# Nanobody changes against Treponema TfoX

This page follows a nanobody (VHH) as changes are tried on it, each against the best version so far, called the parent sequence. Both chains are numbered sequentially from their first residue.

Target, competence protein TfoX from an unclassified Treponema, possibly one domain of it: MTSVRDLANIGSVVAAELESVGIETAEELRALGSVRAGIVLKANHFHVCASKLYGLEGAIRGVRWHDIPEDERRRLRRELEGFGGDSQG

Starting nanobody, the first parent sequence: QVQLVESGGGLVRTGGSLRLSCAASGSNSKFKHFKWYRQAPGLQREWIATINRKPGNLYASSVEGRFTGSRENEETVYLYLNNLEPEDTAVYYCEVNPEGGKRSYWGQGTQVTVSS

The two are predicted to dock like this:
């Protein structure tokens, strides 16, 4: 059982945000998915920019977020935007 | 100290439904989250749901749309299992952390068996 605080791509601020909404372990984050984790964070008034979304996905895959293919990063952005209407930074 | 009792498991056919319950008792501890896990024989325990009052319930993608949690009161939560498939066969466990989050308490589990 690995805490989200121990994941690469997840800094202390993002880890605290995840924990505050009940996402405490790597298993929970992986099983939930990066897009839904982002939706939950946005619903709790945390800002979720593209780089944060990619960091969540990179943490789930165990790779640096830069190594996620561009077409997949674009898909993630579209999915997150489809659930949220908020402006993003 | 906290004791958890899961119940409601049983044998059902594919497509069936069950309601699991988790009742916590103890020294009036407050529990922010109730978590549900399941474990099939020979496999690792899998997180499937977190029941919150706020921000709301979280579900693993494998059960999203089929399982629904609810919190009846400070000490009791339910997990409604719908459209069950043989792959859902497992022992289902409830977990809580009292406020402060350092120690987990687990029930002994309730068996769910889904026949094809």
């Amino acid at each position: 059982m690995t805490s989200v605080r121990d994941l690469a791509n997840i800094g202390s601020v993002v880890a605290a945000e995840l924990e505050s909404v009940g996402i405490e372990t790597a298993e929970e984050l992986r099983a939930l998915g990066s897009v839904r984790a982002g939706i939950v964070l946005k619903a709790n008034h945390f800002h979720v920019c593209a780089s944060k979304l990619y960091g969540l996905e990179g943490a789930i895959r165990g790779v640096r977020w830069h190594d996620i293919p561009e077409d997949e990063r674009r898909r993630l952005r579209r999915e997150l935007e489809g659930f949220g209407g908020d402006s993003q930074g | 100290q906290v004791q958890l009792v899961e119940s409601g498991g049983g044998l059902v056919r594919t497509g069936g439904s069950l309601r699991l319950s988790c009742a916590a008792s103890g020294s009036n501890s407050k529990f922010k989250h109730f978590k549900w896990y399941r474990q099939a024989p020979g496999l690792q325990r899998e997180w499937i749901a977190t029941i919150n009052r706020k921000p709301g319930n979280l579900y693993a993608s494998s059960v999203e749309g089929r399982f629904t949690g609810s919190r009846e009161n400070e000490e009791t939560v339910y997990l409604y299992l719908n459209n069950l498939e043989p792959e859902d066969t497992a022992v289902y466990y409830c977990e809580v952390n009292p406020e402060g989050g350092k120690r987990s308490y687990w029930g002994q589990g309730t068996q769910v068996t889904v026949s094809s």

Every structure and every effect on binding described here is computed, read from the interfaces a structure prediction model builds, and none is measured.

## The site

The modelled site on the target mixes acid and grease. E24, E27 and E28 supply negative charge, while V21, G22, A31 and V40 offer small or greasy surface, with N44 and R36 nearby.

On the starting nanobody, K35 in CDR1 forms salt bridges with target E24 and E28, and H33 packs on G22. In CDR2, P55 packs on V21 and N44, and L58 on G22 and V40. The framework contributes too: Y37 hydrogen-bonds to E28, W47 packs on E28 and A31 while its backbone hydrogen-bonds to E27, S61 hydrogen-bonds to the backbone of A31 through both its side chain and its own backbone, and E64 forms a salt bridge with R36.

## 1. Step 1: K35R and Y59D

K35R plus Y59D and binding to the target. Predicted direction: downward. The parent sequence stays as it is. K35, in CDR1, holds the salt bridges to target E24 and E28; Y59, in CDR2, only grazes L32 and R36. With both changed, the model settles on no reliable placement, so there are no new contacts to read. Arginine keeps the positive charge, while D59 adds a negative one to a site already rich in acid, which may hurt. The two effects can't be separated.

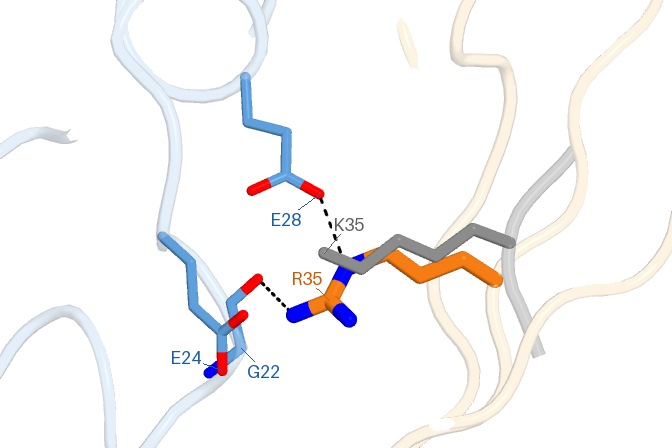
K35R in close-up, with the old side chain in gray, the new one in orange and target residues G22, E24 and E28 in blue. Dashes in these pictures mark polar contacts in a single prediction; the text counts only contacts that most of the models share.

## 2. Step 2: L58V and N97Y

In the presence of L58V and N97Y, predicted binding to the target appears diminished, and the parent sequence is kept. L58 sits in CDR2 and packs on target G22 and V40. N97, in CDR3, makes only slight contact with E24. The variant gets no dependable pose, so its contacts are unknown. Valine is greasy like leucine but shorter, and may fill the space by G22 and V40 less well. N97Y came along, so it may share the blame.

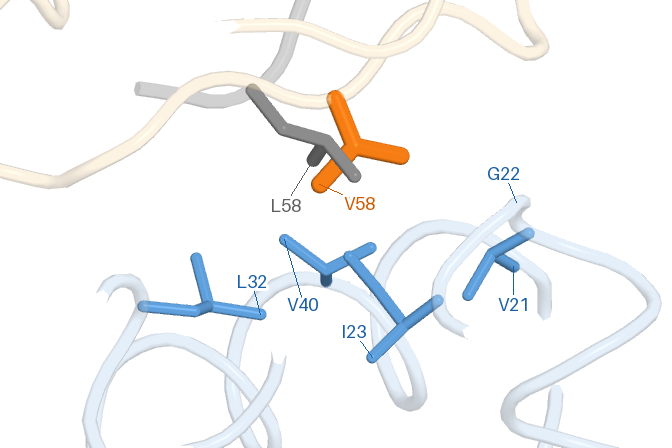
L58V in close-up, with target residues V21, G22, I23, L32 and V40.

## 3. Step 3: N52D and P55K

N52D and P55K were evaluated together for their effect on binding to the target, and the predicted call is neutral. Neither is carried forward. Both residues are in CDR2. D52 touches target V21 as lightly as N52 did. K55 packs on S20 and V21, where P55 packed on V21 and N44. Elsewhere, Y37 loses its hydrogen bond to E28. Lysine's long carbon chain can still cover a valine, which may be why the exchange costs little.

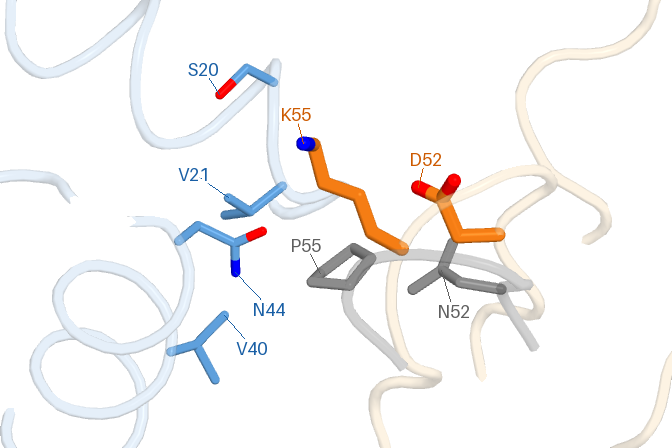
P55K and N52D in close-up, with target residues S20, V21, V40 and N44.

## 4. Step 4: L58G and Y59W

Computed L58G and Y59W vs. the parent sequence; predicted outcome negative for binding. The parent sequence doesn't change. These are CDR2 neighbors: L58 packs on target G22 and V40, and Y59 skims L32 and R36. Again the model offers no placement worth trusting. Glycine has no side chain, so the greasy contact L58 made would be gone, a likely part of the loss. What the larger W59 does on its own isn't shown.

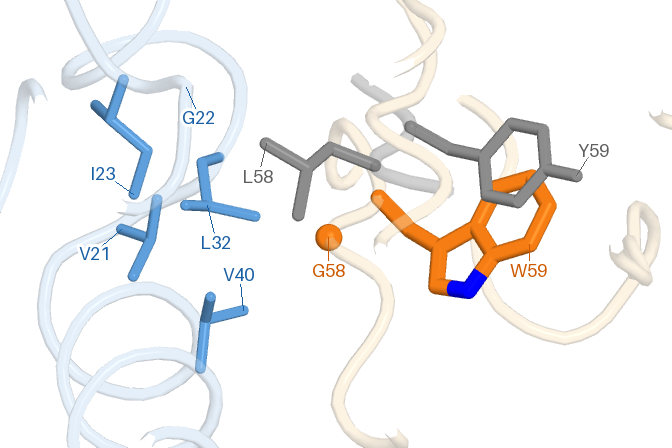
L58G and Y59W in close-up, with target residues V21, G22, I23, L32 and V40.

## 5. Step 5: K35N and N52Y

Introduce K35N and N52Y and what you get is a predicted decline in binding. The parent sequence carries on unchanged. K35N removes the CDR1 charge that pairs with target E24 and E28, while N52Y puts a bulky ring in CDR2 where a small side chain had lightly touched V21. No reliable pose comes out. Asparagine is neutral and can't form those salt bridges, which probably contributes, though the tyrosine can't be cleared.

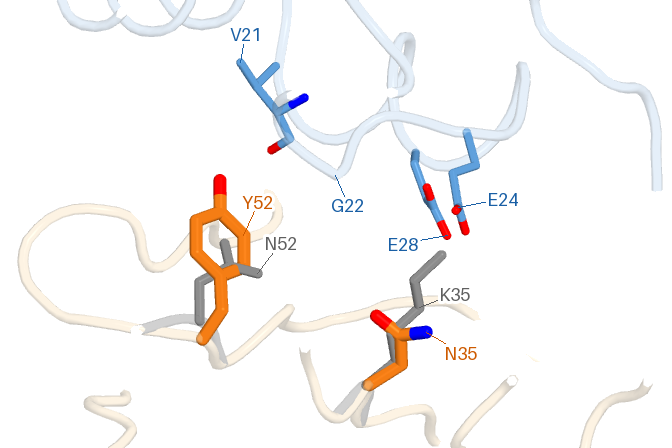
K35N and N52Y in close-up, the variant laid onto the earlier design's pose, with target residues V21, G22, E24 and E28.

## 6. Step 6: K35S and P55S

K35S plus P55S and binding to the target. Predicted direction: downward. Neither serine is kept. At 35 the parent's lysine bridges to target E24 and E28; at 55, in CDR2, its proline packs on V21 and N44. The model is unsure where the variant sits, so what replaces those contacts is unknown. Serine is short and uncharged, so it can supply neither the charge at 35 nor much greasy surface at 55. Which loss matters more is open.

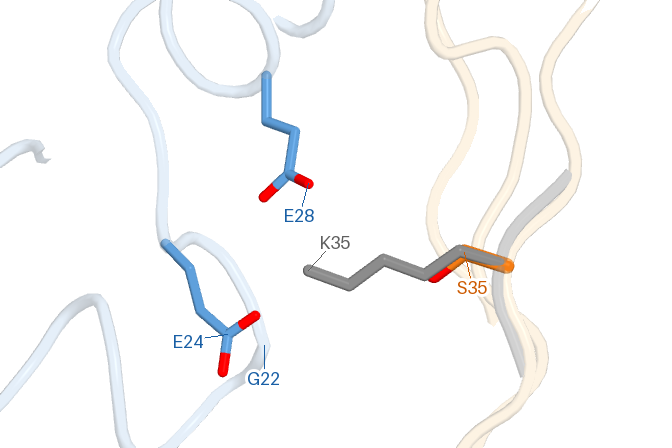
K35S in close-up, the variant laid onto the earlier design's pose, with target residues G22, E24 and E28.

## 7. Step 7: K32F and N97S

In the presence of K32F and N97S, predicted binding to the target appears unaffected, and the parent sequence stays. K32, in CDR1, had a faint contact with target S20, and N97, in CDR3, a faint one with E24. Neither new side chain holds a steady contact. H33 also stops packing on G22, and Y37 loses its hydrogen bond to E28. With the prediction level all the same, these contacts may each be worth little here, or something unseen makes up for them.

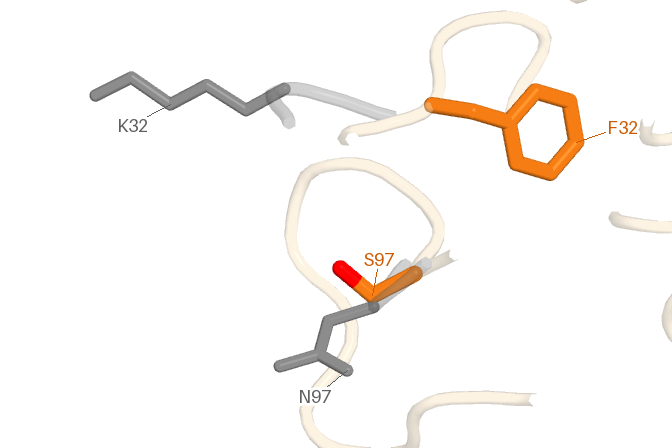
K32F and N97S in close-up, the old binder laid onto the new pose, with no target residue close enough to be drawn.

## 8. Step 8: K35R and L58W

K35R and L58W were evaluated together for their effect on binding to the target, and the predicted call is unfavorable. The parent sequence is retained. K35 is the CDR1 lysine bridging target E24 and E28, and L58 the CDR2 leucine on G22 and V40. The variant's pose is too uncertain to interpret. Tryptophan is greasy but much larger than leucine and may not fit the same space. K35R is here again with a partner, so its own effect remains unknown.

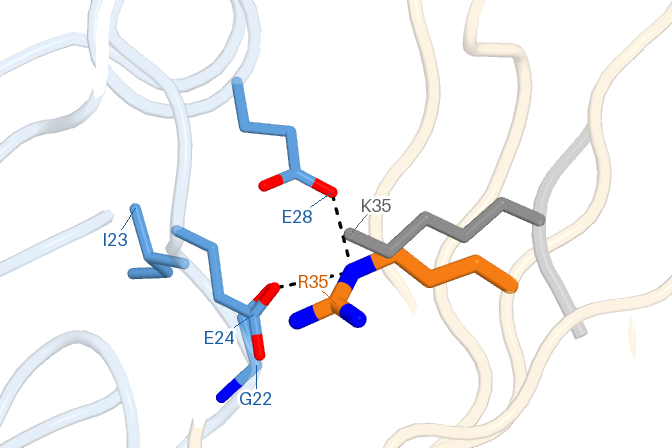
K35R in close-up, with target residues G22, I23, E24 and E28.

## 9. Step 9: P55I and N97V

Computed P55I and N97V vs. the parent sequence; predicted outcome flat for binding. Neither is carried forward. The nanobody shifts on the target. I55, in CDR2, packs on V40 instead of V21 and N44, and V97, in CDR3, has no steady contact. W47 now packs on E27, T50 hydrogen-bonds to E28 and L58 packs on A31. In return, Y37 loses its hydrogen bond to E28, L58 its packing on V40 and E64 its salt bridge with R36. Gains and losses seem to balance.

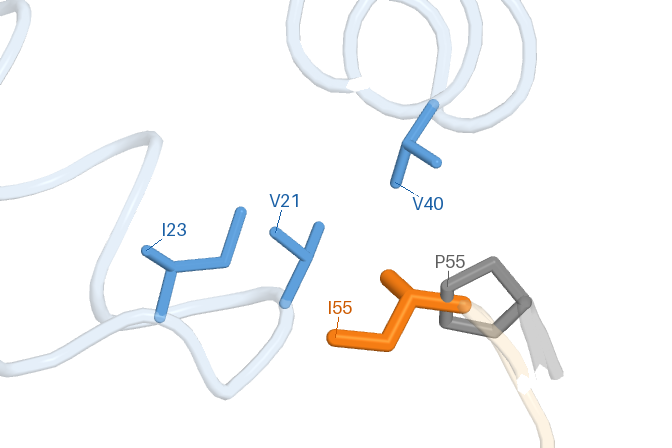
P55I in close-up, the old binder laid onto the new pose, with target residues V21, I23 and V40.

## 10. Step 10: K35R and P55S

Introduce K35R and P55S and what you get is a predicted decline in binding. The parent sequence is unchanged. The positions are those of step 6, but this time residue 35 keeps a positive charge. The model still finds no convincing pose. If the CDR1 change is at fault, charge alone isn't enough at 35, and lysine's particular size may matter opposite target E24 and E28. Serine at 55, which gives up proline's greasy surface, is an equally open explanation.

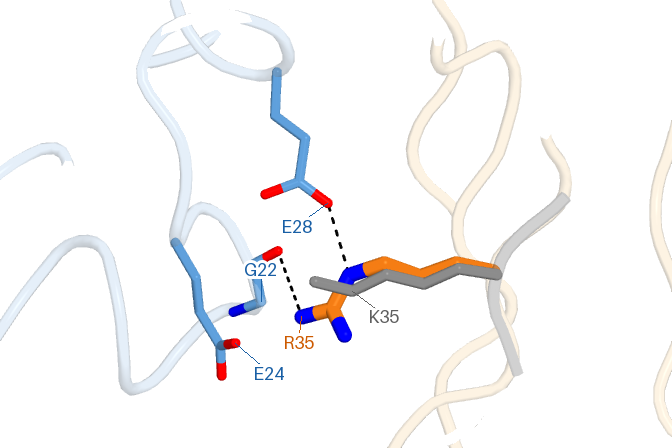
K35R in close-up, with target residues G22, E24 and E28.

## 11. Step 11: F31Y and P55G

F31Y plus P55G and binding to the target. Predicted direction: none. Both are left behind. F31, in CDR1, has no steady contact with the target, and neither does Y31. In CDR2, G55 no longer packs on V21 and N44, but its backbone hydrogen-bonds to N44. That new bond may offset the lost packing.

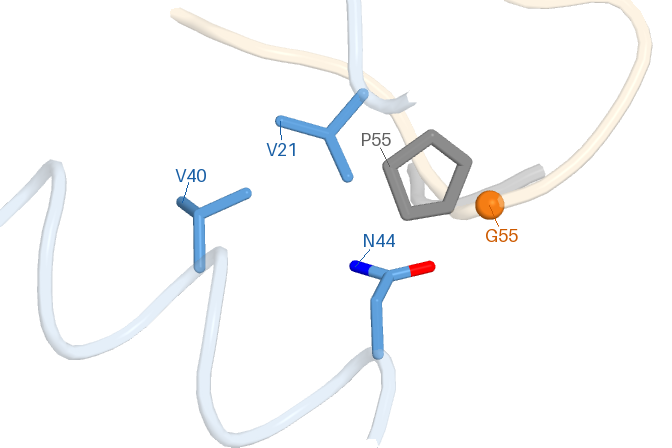
P55G in close-up, with target residues V21, V40 and N44.

## 12. Step 12: K32G

In the presence of K32G, predicted binding to the target appears unaffected. The parent sequence stays. This is a single change, so the reading is cleaner: the CDR1 lysine that lightly touched target S20 becomes a glycine that touches nothing steadily. Y37 also loses its hydrogen bond to E28, and P55 its packing on V21 and N44. The contacts don't explain why the prediction holds level despite these losses, but the lysine side chain itself appears dispensable.

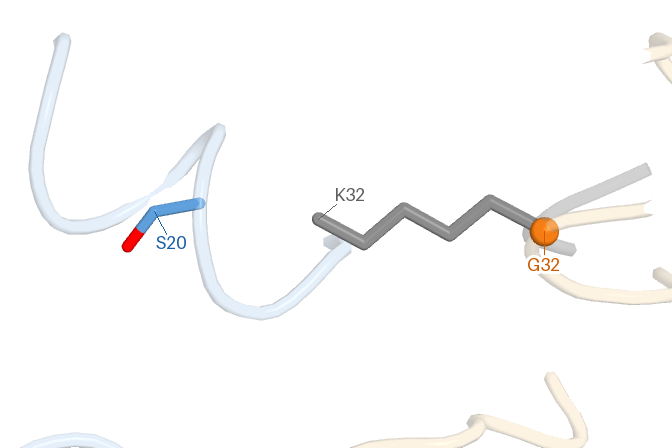
K32G in close-up, with target residue S20.

## 13. Step 13: N52Q and P55I

N52Q and P55I were evaluated together for their effect on binding to the target, and the predicted call is strongly favorable. Both are carried forward, giving a new parent sequence. In CDR2, the side chain of Q52 hydrogen-bonds to the backbone of target V21, which N52 only brushed, and I55 packs on V21. The gain comes even though H33 stops packing on G22 and Y37 loses its hydrogen bond to E28. Glutamine's longer polar side chain probably helps it reach V21. P55I was level beside N97V in step 9, but no step tests either change alone.

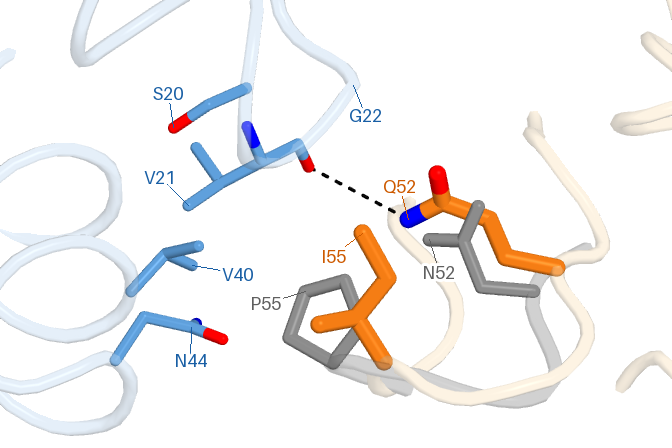
P55I and N52Q in close-up, with target residues S20, V21, G22, V40 and N44.

## 14. Step 14: Y59F

Computed Y59F vs. the parent sequence; predicted outcome positive for binding. F59 joins the parent sequence. The gain is clear, though smaller than the previous one, and it belongs to this change alone. The contacts hardly account for it: F59 grazes target L32 just as Y59 did. Phenylalanine is tyrosine without the hydroxyl, so a less polar ring may simply sit better near a leucine.

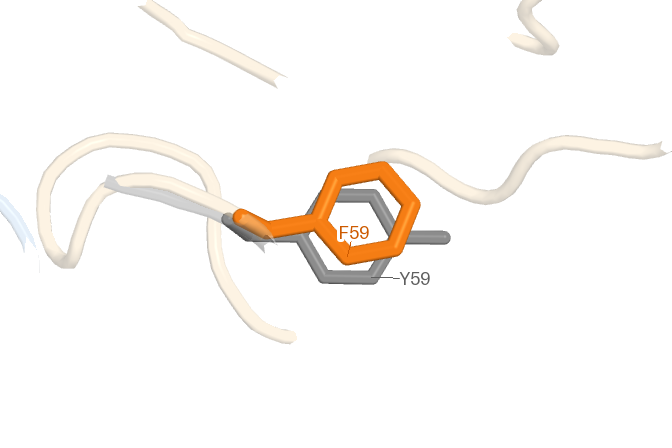
Y59F in close-up, with no target residue close enough to be drawn.

## 15. Step 15: N97T and K102N

Introduce N97T and K102N and what you get is no predicted shift in binding. Neither is kept. Both positions are in CDR3, and neither has a steady contact with the target before or after the change. Side chains that don't meet the target would be expected to matter little, even when, as with K102N, a charge is lost.

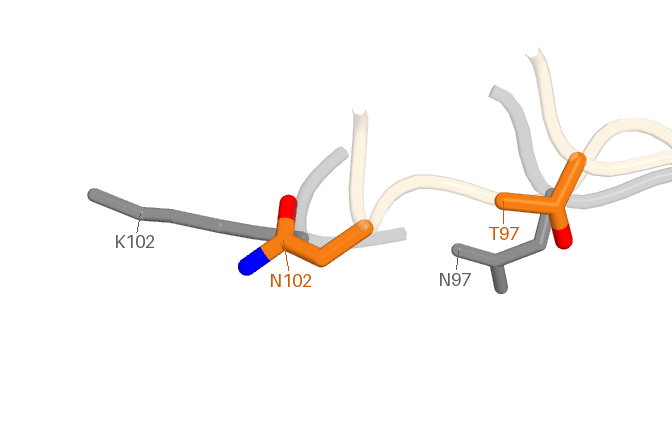
N97T and K102N in close-up, with no target residue close enough to be drawn.

## 16. Step 16: Q52K and F59L

Q52K plus F59L and binding to the target. Predicted direction: steeply downward. The parent sequence keeps Q52 and F59. K52 still hydrogen-bonds to the backbone of target V21, and L59 lightly touches L32 and R36. What disappears is the packing of I55 on V21. That loss may contribute, but it looks small beside so large a drop, and the contacts don't say which change is responsible. The hydrogen bond from position 52 is evidently not enough by itself.

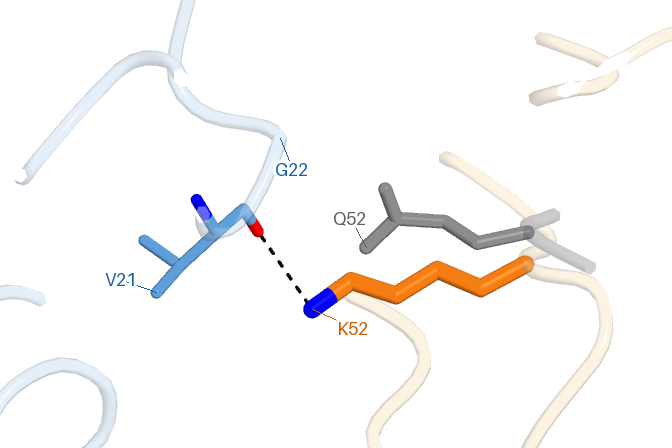
Q52K in close-up, with target residues V21 and G22.

## 17. Step 17: H33R and I55L

In the presence of H33R and I55L, predicted binding to the target appears enhanced. Both enter the parent sequence. H33, in CDR1, had a hydrogen bond to target E24. R33 forms a salt bridge with E24, hydrogen-bonds to the backbone of E19 and packs on G22. L55, in CDR2, packs on V21 as I55 did. The new contacts are at 33, where a longer, positively charged side chain suits an acidic neighbor, so R33 is the likelier source of the gain. The pair was not split, however.

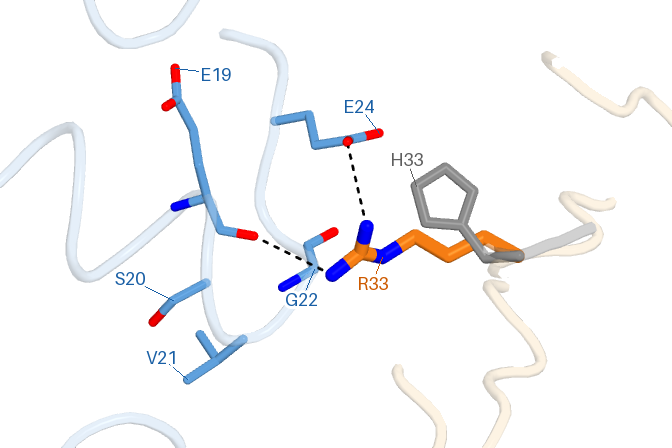
H33R in close-up, with target residues E19, S20, V21, G22 and E24.

## 18. Step 18: L55V

L55V was evaluated for its effect on binding to the target, and the predicted call is neutral. The parent sequence keeps L55. V55 packs on target V21, as leucine does, and also reaches N44. Both side chains are greasy and of moderate size, which probably explains why the model barely distinguishes them.

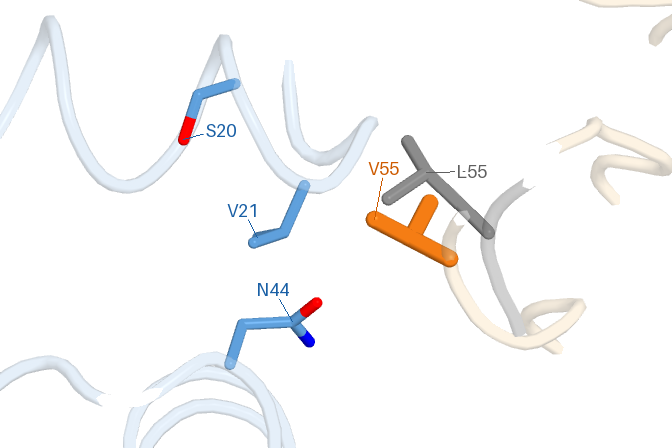
L55V in close-up, with target residues S20, V21 and N44.

## The final design

The best design overall is the parent sequence from step 17. It differs from the start by H33R, N52Q, P55L and Y59F, and its predicted binding is far better than the starting nanobody's.

Final nanobody: QVQLVESGGGLVRTGGSLRLSCAASGSNSKFKRFKWYRQAPGLQREWIATIQRKLGNLFASSVEGRFTGSRENEETVYLYLNNLEPEDTAVYYCEVNPEGGKRSYWGQGTQVTVSS

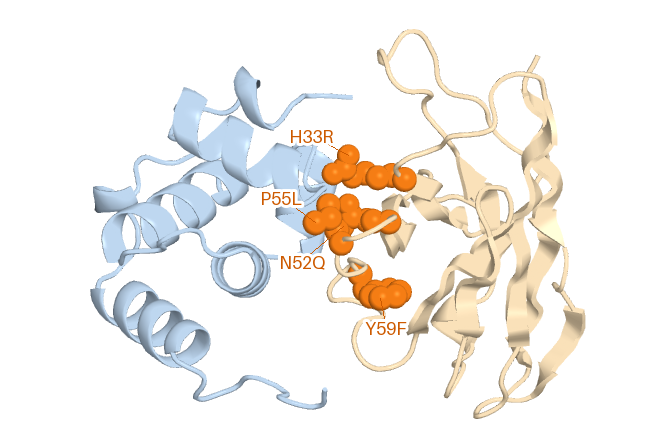
The whole final complex, with the target in pale blue, the binder in pale orange and the side chains that differ from the start as orange spheres.

## What this target wants from a binder

The predictions favor positive charge in CDR1 facing the target's acidic patch. K35 bridges E24 and E28, and R33 adds a second salt bridge to E24. Every replacement at 35 (arginine, asparagine, serine) came out worse, but always beside another change, so keeping lysine is the cautious choice rather than a proven need.

In CDR2, the predictions favor a greasy side chain of moderate size at 55, against V21. Isoleucine and leucine both appear in improved pairs, and valine matches leucine. The position is forgiving, since lysine and glycine also held level in pairs; serine appeared only in worse ones, each time with K35 changed. At 52, glutamine with its hydrogen bond to the backbone of V21 looks best, while tyrosine and lysine appeared only in losing pairs. L58 is best left as leucine on G22 and V40: valine, glycine and tryptophan all coincided with losses, never alone. At 59, phenylalanine is the one gain isolated to a single change, and aspartate, tryptophan and leucine all sat in worse pairs.

The framework supports all this through W47, S61 and E64, which were never varied. Position 32 tolerates change, and so mostly does 97, where only tyrosine, paired with L58V, went with a loss. The main things to avoid are giving up the charge at 35, resizing L58 and adding negative charge near the target's glutamates.